# Side-chain requirements for a minibinder against an OB domain

The target is an OB domain-containing protein from Candidatus Pelagibacterales.

Target sequence: MNKYRTHNCSELTIKNIGKQTILSGWVHKKRDHGNLLFIDLRDHYGITQCIIDNKNEHFSALEKIKLETVIRIEGEVVARTSETINKEHATGSIEVAIKNFNVLGSTKNFLYQCLAIKNIQKK

Starting binder sequence: SRERKRDIRRAMENVRIDKAQAEYIPDEEMREFLLGLADTQINVLEAMYNEDPRMLRRAVRQLQRAARFAEARDDEKYQELARAARELIDALQ

Modelled complex:
Amino acid sequence: MNKYRTHNCSELTIKNIGKQTILSGWVHKKRDHGNLLFIDLRDHYGITQCIIDNKNEHFSALEKIKLETVIRIEGEVVARTSETINKEHATGSIEVAIKNFNVLGSTKNFLYQCLAIKNIQKK
Amino acid sequence: SRERKRDIRRAMENVRIDKAQAEYIPDEEMREFLLGLADTQINVLEAMYNEDPRMLRRAVRQLQRAARFAEARDDEKYQELARAARELIDALQ
């Protein structure tokens, strides 16, 4: 099992409701409704809608995150209401209630590695 | 020294982590560039670990090519990476 995901962004269905999942991808779209933030997480396979409410400690960080940032999300697969089902997406019957996230693949990390190597060389 | 070799091994592991994460970057050109840069950083670290001047010269040439590629891009992220690569090149020579 890959430590960056248990599923890709196209494969979750109603069969996964109630299960924990790990997804990695980039923030394709973000919709802020004050107390609730909707994130379309996209990878090379598809799109999964993820949600987080303002009671979660990660809410403000995700509220500020820029589009196209690569993130890893841990969460629970939940059903969408019949009124919010998106028949145009393979994952349109479900969404992921975010429990935790972290940023991946920042280009700044590669800057930091150049500096770290330089510092070892100077010694 | 044992401390230097431990620092090099830790840096190699950190680069490998960054490489694995870069696989998720959506832009193909940037993704491929960063995967190659990660490999180059590993090669530099291996040359430093083995104290091998021939390995180091080869790795520096790879890093120079990466810097030139990034410098040719009209994009601030590439320009920042190029500057960091150039500073490292200077320190290795």
């Amino acid at each position: 099992m890959n430590k960056y995901r248990t599923h890709n962004c196209s494969e979750l269905t109603i069969k996964n409701i109630g299960k924990q999942t790990i997804l990695s991808g980039w923030v394709h779209k973000k919709r802020d409704h004050g107390n609730l933030l909707f994130i379309d997480l996209r990878d090379h396979y598809g799109i999964t809608q993820c949600i987080i409410d303002n009671k979660n400690e990660h809410f403000s960080a995700l509220e500020k995150i820029k589009l196209e940032t690569v993130i890893r999300i841990e969460g629970e697969v939940v059903a969408r209401t019949s009124e919010t089902i998106n028949k145009e997406h393979a994952t349109g019957s479900i969404e992921v209630a975010i429990k935790n996230f972290n940023v991946l693949g920042s280009t700044k990390n590669f800057l930091y590695q150049c500096l770290a190597i330089k510092n070892i060389q100077k010694k | 020294s044992r401390e230097r070799k431990r620092d090099i091994r830790r840096a190699m592991e950190n680069v490998r982590i960054d490489k694995a994460q870069a696989e998720y970057i959506p832009d193909e050109e940037m993704r491929e560039f960063l995967l190659g840069l990660a490999d180059t950083q590993i090669n530099v670290l291996e040359a430093m670990y083995n104290e091998d001047p021939r390995m180091l010269r080869r790795a520096v040439r790879q890093l120079q090519r990466a810097a030139r590629f990034a410098e040719a891009r009209d994009d601030e992220k590439y320009q920042e990476l190029a500057r960091a690569a150039r500073e490292l090149i200077d320190a290795l020579q």

All structures and outcomes here are computational predictions, and none is an experimental measurement.

## Helix 1 and the adjoining loop

The first mutant changes the binder's aspartate 18 to tryptophan and glutamine 21 to leucine, and ranks far below the starting design, which remains the template for further mutations. In the template, Asp18 hydrogen-bonds to target Asn109 and Gln113, while Gln21 lies against target Tyr4 and Leu104 and bonds to the Gly105 backbone. The mutant cannot be placed reliably, perhaps because these polar links are gone.

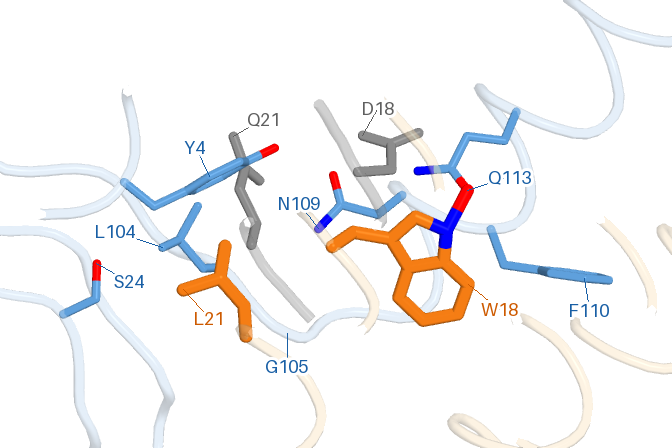
Aspartate 18 to tryptophan and glutamine 21 to leucine near target Tyr4, Leu104, Asn109 and Gln113, with old side chains gray, new ones orange and target residues blue. These views use one predicted model apiece and draw its polar contacts as dashes; the text follows the consensus of the predictions, so the two can differ.

Changing alanine 20 to leucine and proline 26 to aspartate is expected to reduce affinity. Leu20 trades target Tyr4 for Asn2, and Asp26 finds no lasting partner where proline rested on target Trp26. A carboxylate is probably a poor substitute for a nonpolar ring against tryptophan, although either mutation could be responsible.

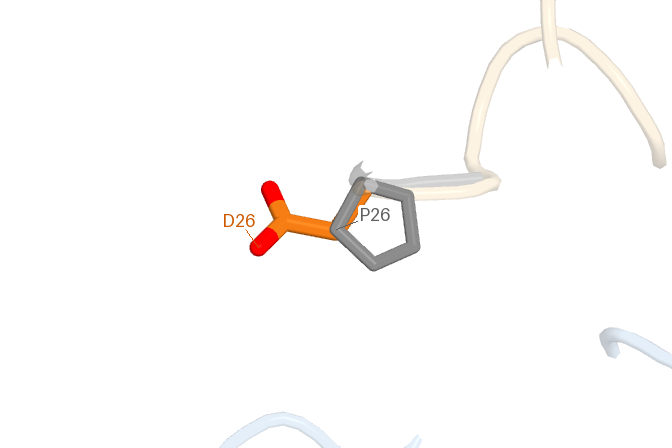
Proline 26 to aspartate, with the old binder laid onto the new pose and no target residue close enough to draw.

## Along the target helix

With alanine 91 changed to valine in helix 4, the binder ranks level with the template, which is retained. Valine keeps the contact with target Lys118 and also reaches Gln121 and Lys122, but touching these flexible polar side chains apparently adds little.

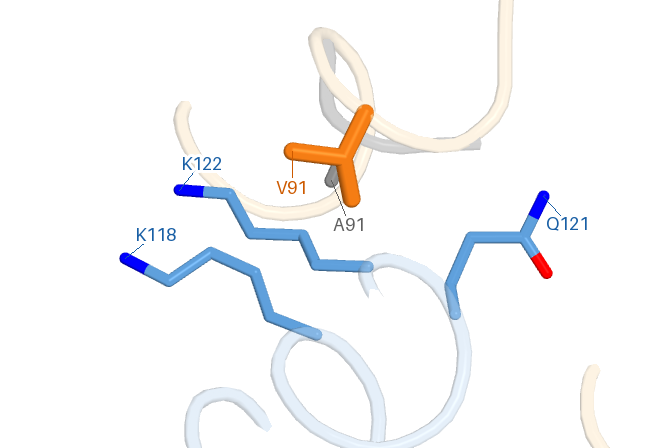
Alanine 91 to valine beside target Lys118, Gln121 and Lys122.

Mutating the binder's arginine 4 to tyrosine also leaves predicted affinity about the same, and is not adopted. The ring still meets target Ile120, but arginine's hydrogen bonds to that residue's backbone and to Gln121 disappear, as does binder Ile8's contact with Ile120. These interactions at the start of helix 1 seem dispensable.

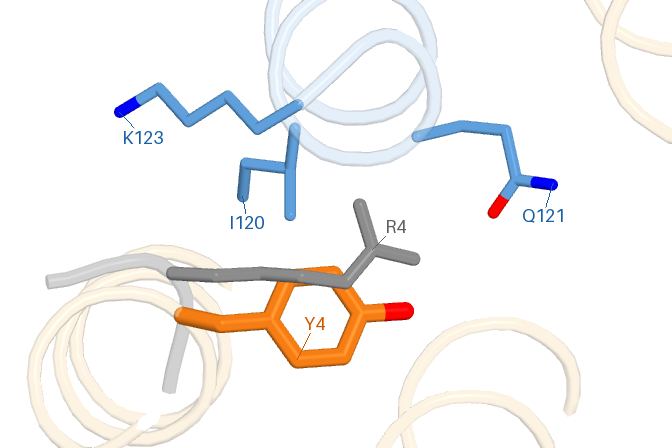
Arginine 4 to tyrosine near target Ile120, Gln121 and Lys123.

Arginine 31 to lysine in helix 2, together with leucine 81 to isoleucine in helix 4, is predicted to stabilize the complex, and this mutant becomes the template. Lys31 settles against target His44, which arginine only grazed. Ile81 gives up leucine's packing on target Phe110 and merely brushes Thr107 and Leu111. Elsewhere, binder Tyr24 gains target Arg5, and binder Ala84 exchanges Cys114 for Leu115. The benefit may reflect a subtle reseating, but cannot be assigned to either mutation.

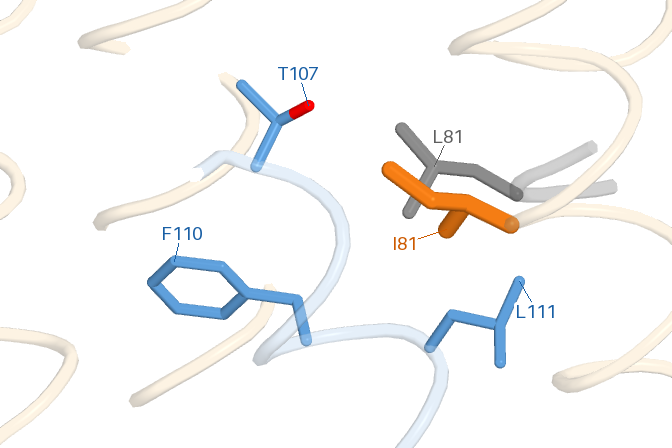
Leucine 81 to isoleucine near target Thr107, Phe110 and Leu111.

Lengthening asparagine 14 to glutamine in helix 1 scores far below the new template. Glutamine lies against target Gln113, which asparagine scarcely reached, while binder Tyr24 loses target Arg5. These small changes do not explain so large a drop.

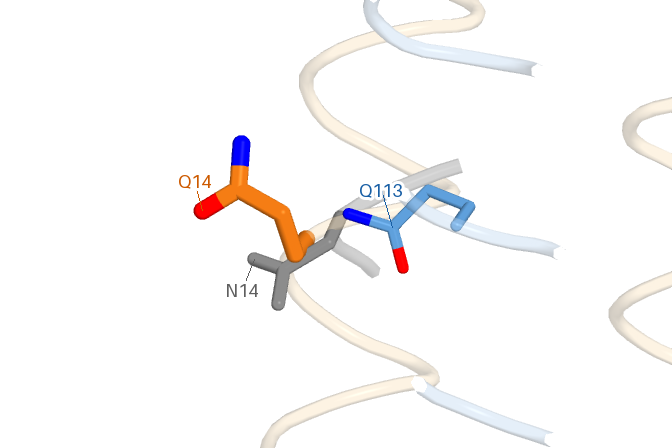
Asparagine 14 to glutamine beside target Gln113.

## Around target Phe110 and the neighbouring strands

Proline 26 to lysine with leucine 34 to asparagine is predicted to destabilize the complex severely. Proline's contact with target Trp26 and leucine's with Thr107 and Phe110 vanish, and the binder shifts. Lys26 ends up against target Tyr4 and Leu104, near the like charge of Arg72, while Asn34 has no stable partner. Losing both nonpolar contacts plausibly lets the binder slide.

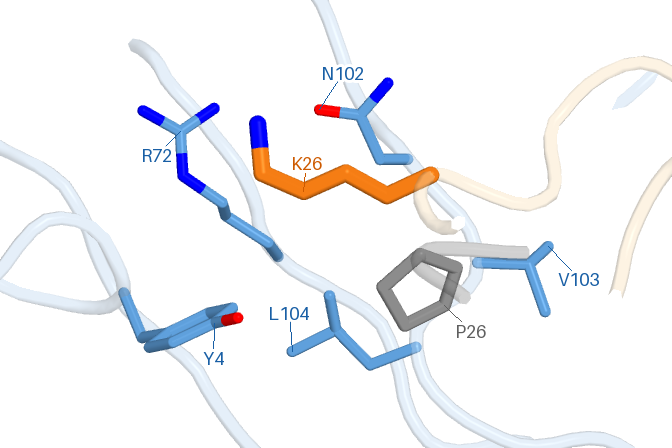
Proline 26 to lysine near target Tyr4, Arg72 and Leu104, with the old binder laid onto the new pose.

The mutant carrying valine 15 to tyrosine and aspartate 18 to valine ranks much lower and has no dependable binding mode. Val15 had rested on target Gln113, and Val18 cannot reproduce aspartate's hydrogen bonds to Asn109 and Gln113. Lost bonding and crowding by tyrosine are both possible causes.

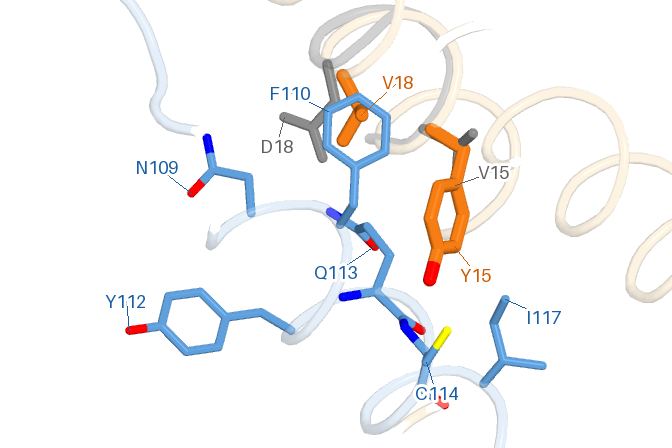
Valine 15 to tyrosine and aspartate 18 to valine near target Asn109, Phe110 and Gln113, with the mutant laid onto the earlier pose.

Tyrosine 24 to glycine, combined with glutamine 41 to arginine, is expected to reduce affinity sharply. Glycine removes a side chain that bonded to target Asn2 and covered Tyr4, Arg5 and Ser24, and it may also weaken helix 1. Arginine introduces charge where Gln41 bonded to the target's Phe110 backbone and touched Ile117. The mutant's position is too uncertain to describe new contacts.

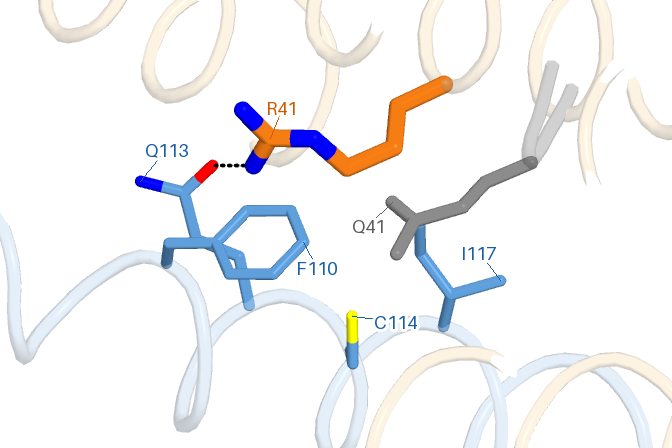
Glutamine 41 to arginine near target Phe110, Gln113, Cys114 and Ile117.

Changing glutamine 21 to tryptophan is expected to enhance affinity greatly, and the mutant takes over as template. Glutamine touched target Tyr4 and Leu104, bonding to Tyr4 and the Gly105 backbone. Tryptophan keeps that packing, extends across Val70, Gly105, Ser106, Asn109 and Phe110, and bonds to the Leu104 backbone. Its broad ring seems to fill a largely nonpolar hollow between strands and helix while still supplying a hydrogen-bond donor. The binder's loop also gains contacts, Ile25 with target Trp26 and Pro26 with Arg42 and Asp43.

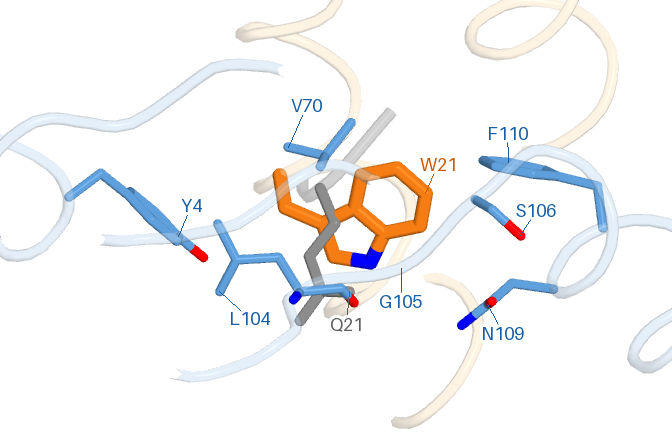
Glutamine 21 to tryptophan among target Tyr4, Val70, Leu104, Asn109 and Phe110.

Valine 15 to histidine with tryptophan 21 to serine scores far below this template. His15 adds a hydrogen bond to target Gln113 and reaches Ile117, but Ser21 only skims Gly105, and binder Ala22 loses target Phe110. The emptied hollow probably outweighs anything histidine offers.

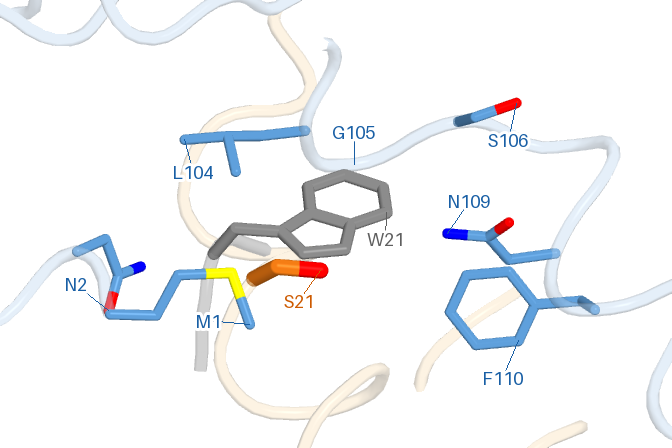
Tryptophan 21 to serine near target Leu104, Gly105, Asn109 and Phe110.

Replacing glutamine 41 with leucine leaves the ranking essentially unchanged, so glutamine stays. Leucine forfeits the bond to the target's Phe110 backbone, keeps Ile117 and adds Cys114. The extra nonpolar packing may offset the missing bond.

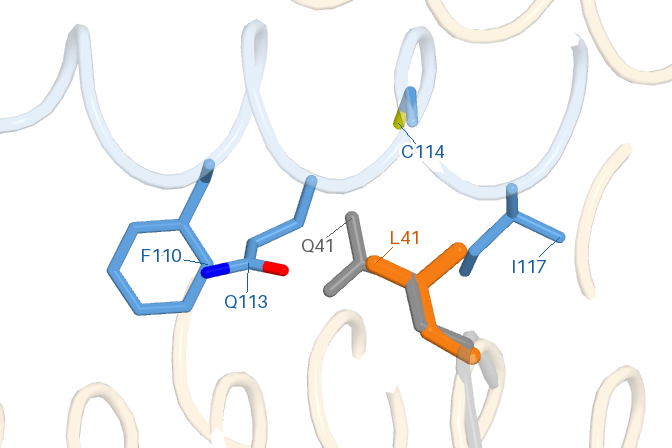
Glutamine 41 to leucine near target Phe110, Cys114 and Ile117.

Tyrosine 24 to glutamate and leucine 34 to phenylalanine together rank far lower. Glu24 bonds to and touches target Tyr4 but abandons Asn2, Arg5 and Ser24. Phe34 adds target Thr107 to its Phe110 contact, while binder Ala22 loses Phe110 and Trp21 loses Asn109. Either the missing ring at 24 or the added bulk at 34 could unsettle helix 1.

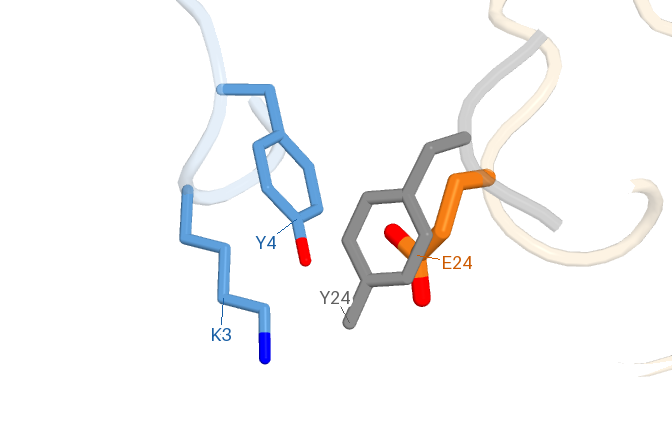
Tyrosine 24 to glutamate near target Lys3 and Tyr4, with the old binder laid onto the new pose.

On its own, tryptophan 21 to isoleucine is predicted to destabilize the complex markedly. Isoleucine retains only target Val70 and Leu104, without the backbone hydrogen bond, and binder Pro26 loses Arg42 and Asp43. Hydrophobicity alone appears insufficient here without tryptophan's reach and donor group.

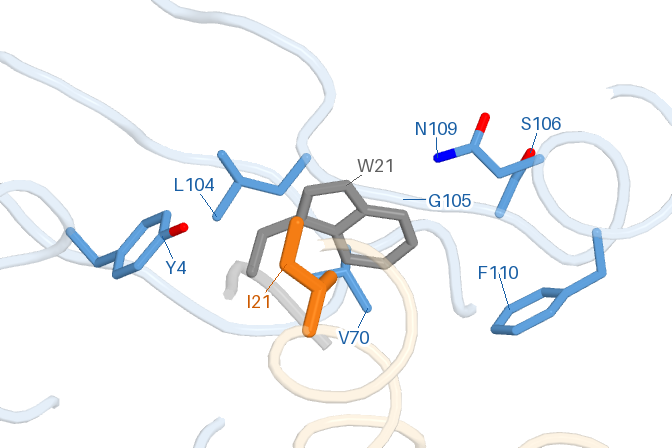
Tryptophan 21 to isoleucine among target Tyr4, Val70, Leu104 and Phe110.

A large reduction in affinity is expected from aspartate 18 to arginine. Arginine still lies against target Asn109 and Phe110, but the hydrogen bonds to Asn109 and Gln113 are gone, and binder Trp21 no longer reaches Asn109. This single mutation suggests that the target's two amides prefer a short hydrogen-bond acceptor, consistent with the tryptophan and valine mutants at 18.

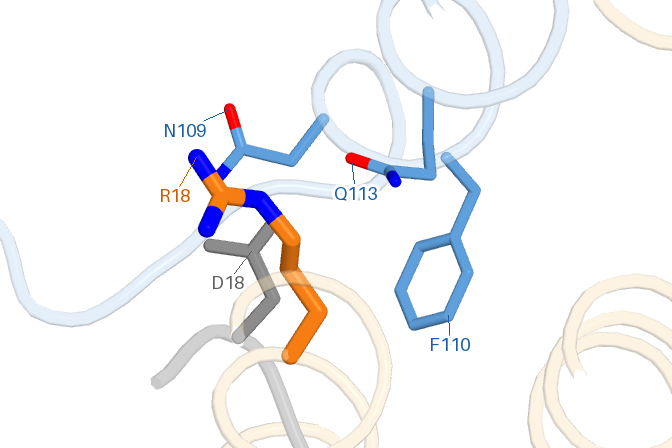
Aspartate 18 to arginine beside target Asn109, Phe110 and Gln113.

In helix 2, leucine 37 to tryptophan with leucine 45 to alanine scores well below the template. Trp37 keeps target Phe110, adds Cys114 and bonds to the Phe110 backbone, while binder Gln41 loses its own bond there. Ala45 no longer holds the contact leucine made with target Ile117. The larger residue may displace its neighbours, or the smaller one may leave a gap.

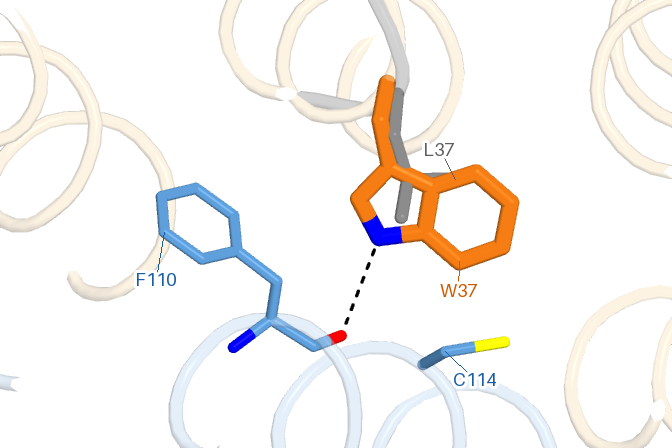
Leucine 37 to tryptophan against target Phe110 and Cys114.

Mutating tryptophan 21 to lysine and alanine 22 to tryptophan ranks the binder much lower and leaves it without a credible placement. Lysine puts a charge where the ring spanned the hollow, and Trp22 may be too large for alanine's spot against target Phe110. A tryptophan one position along does not appear to compensate.

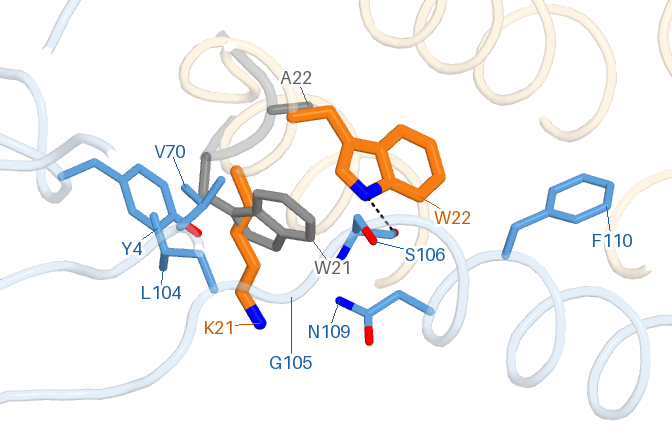
Tryptophan 21 to lysine and alanine 22 to tryptophan near target Tyr4, Val70, Leu104 and Phe110.

Arginine 4 to asparagine with tyrosine 24 to methionine is predicted to destabilize the complex substantially. Binder Asn4 hardly reaches target Ile120 and loses arginine's hydrogen bonds. Met24 touches target Tyr4 and Val70 but gives up Arg5, Ser24 and the bond to Asn2. Since those arginine bonds were earlier lost without penalty, position 24 is the likelier cause, though it is not tested alone.

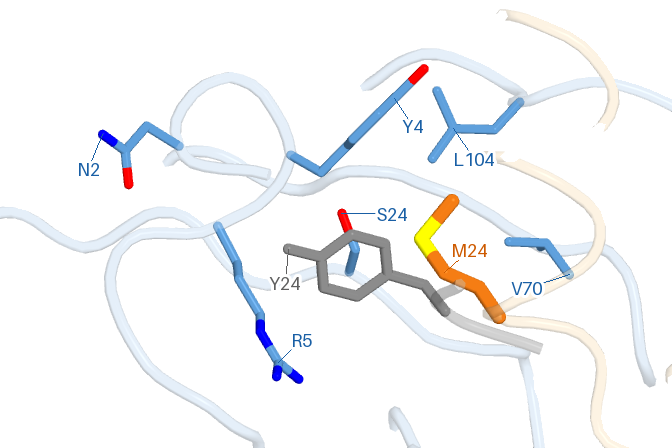
Tyrosine 24 to methionine near target Asn2, Tyr4, Arg5, Ser24 and Val70.

## The interface as a whole

The best design carries arginine 31 to lysine, leucine 81 to isoleucine and glutamine 21 to tryptophan. It ranks far above the start, and its interface is predicted with confidence.

Final binder sequence: SRERKRDIRRAMENVRIDKAWAEYIPDEEMKEFLLGLADTQINVLEAMYNEDPRMLRRAVRQLQRAARFAEARDDEKYQEIARAARELIDALQ

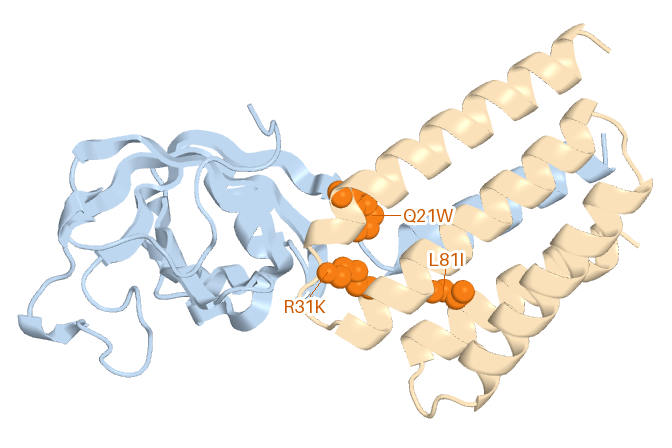
The final complex, with the target pale blue, the binder pale orange and side chains that differ from the start as orange spheres.

The predictions favor a binder anchored by helix 1. Position 21 is best served by tryptophan, spanning target Tyr4, Val70, Leu104 and Phe110, and position 18 by aspartate, bonding to Asn109 and Gln113. On evidence from paired mutations only, they also favor Tyr24 against the target's N-terminus, Pro26 against its Trp26, a small Ala22, and leucines at 34, 37 and 45 along target Phe110 and Ile117. Lys31 and Ile81 are favored as a pair, while positions 4, 41 and 91 tolerate tyrosine, leucine and valine, respectively.

The changes to avoid are smaller or charged residues at 21, loss of the carboxylate at 18, glutamine at 14 and, less certainly, loss of the rings at 24 and 26. Added contacts elsewhere bring no predicted gain when they come at the expense of these anchors.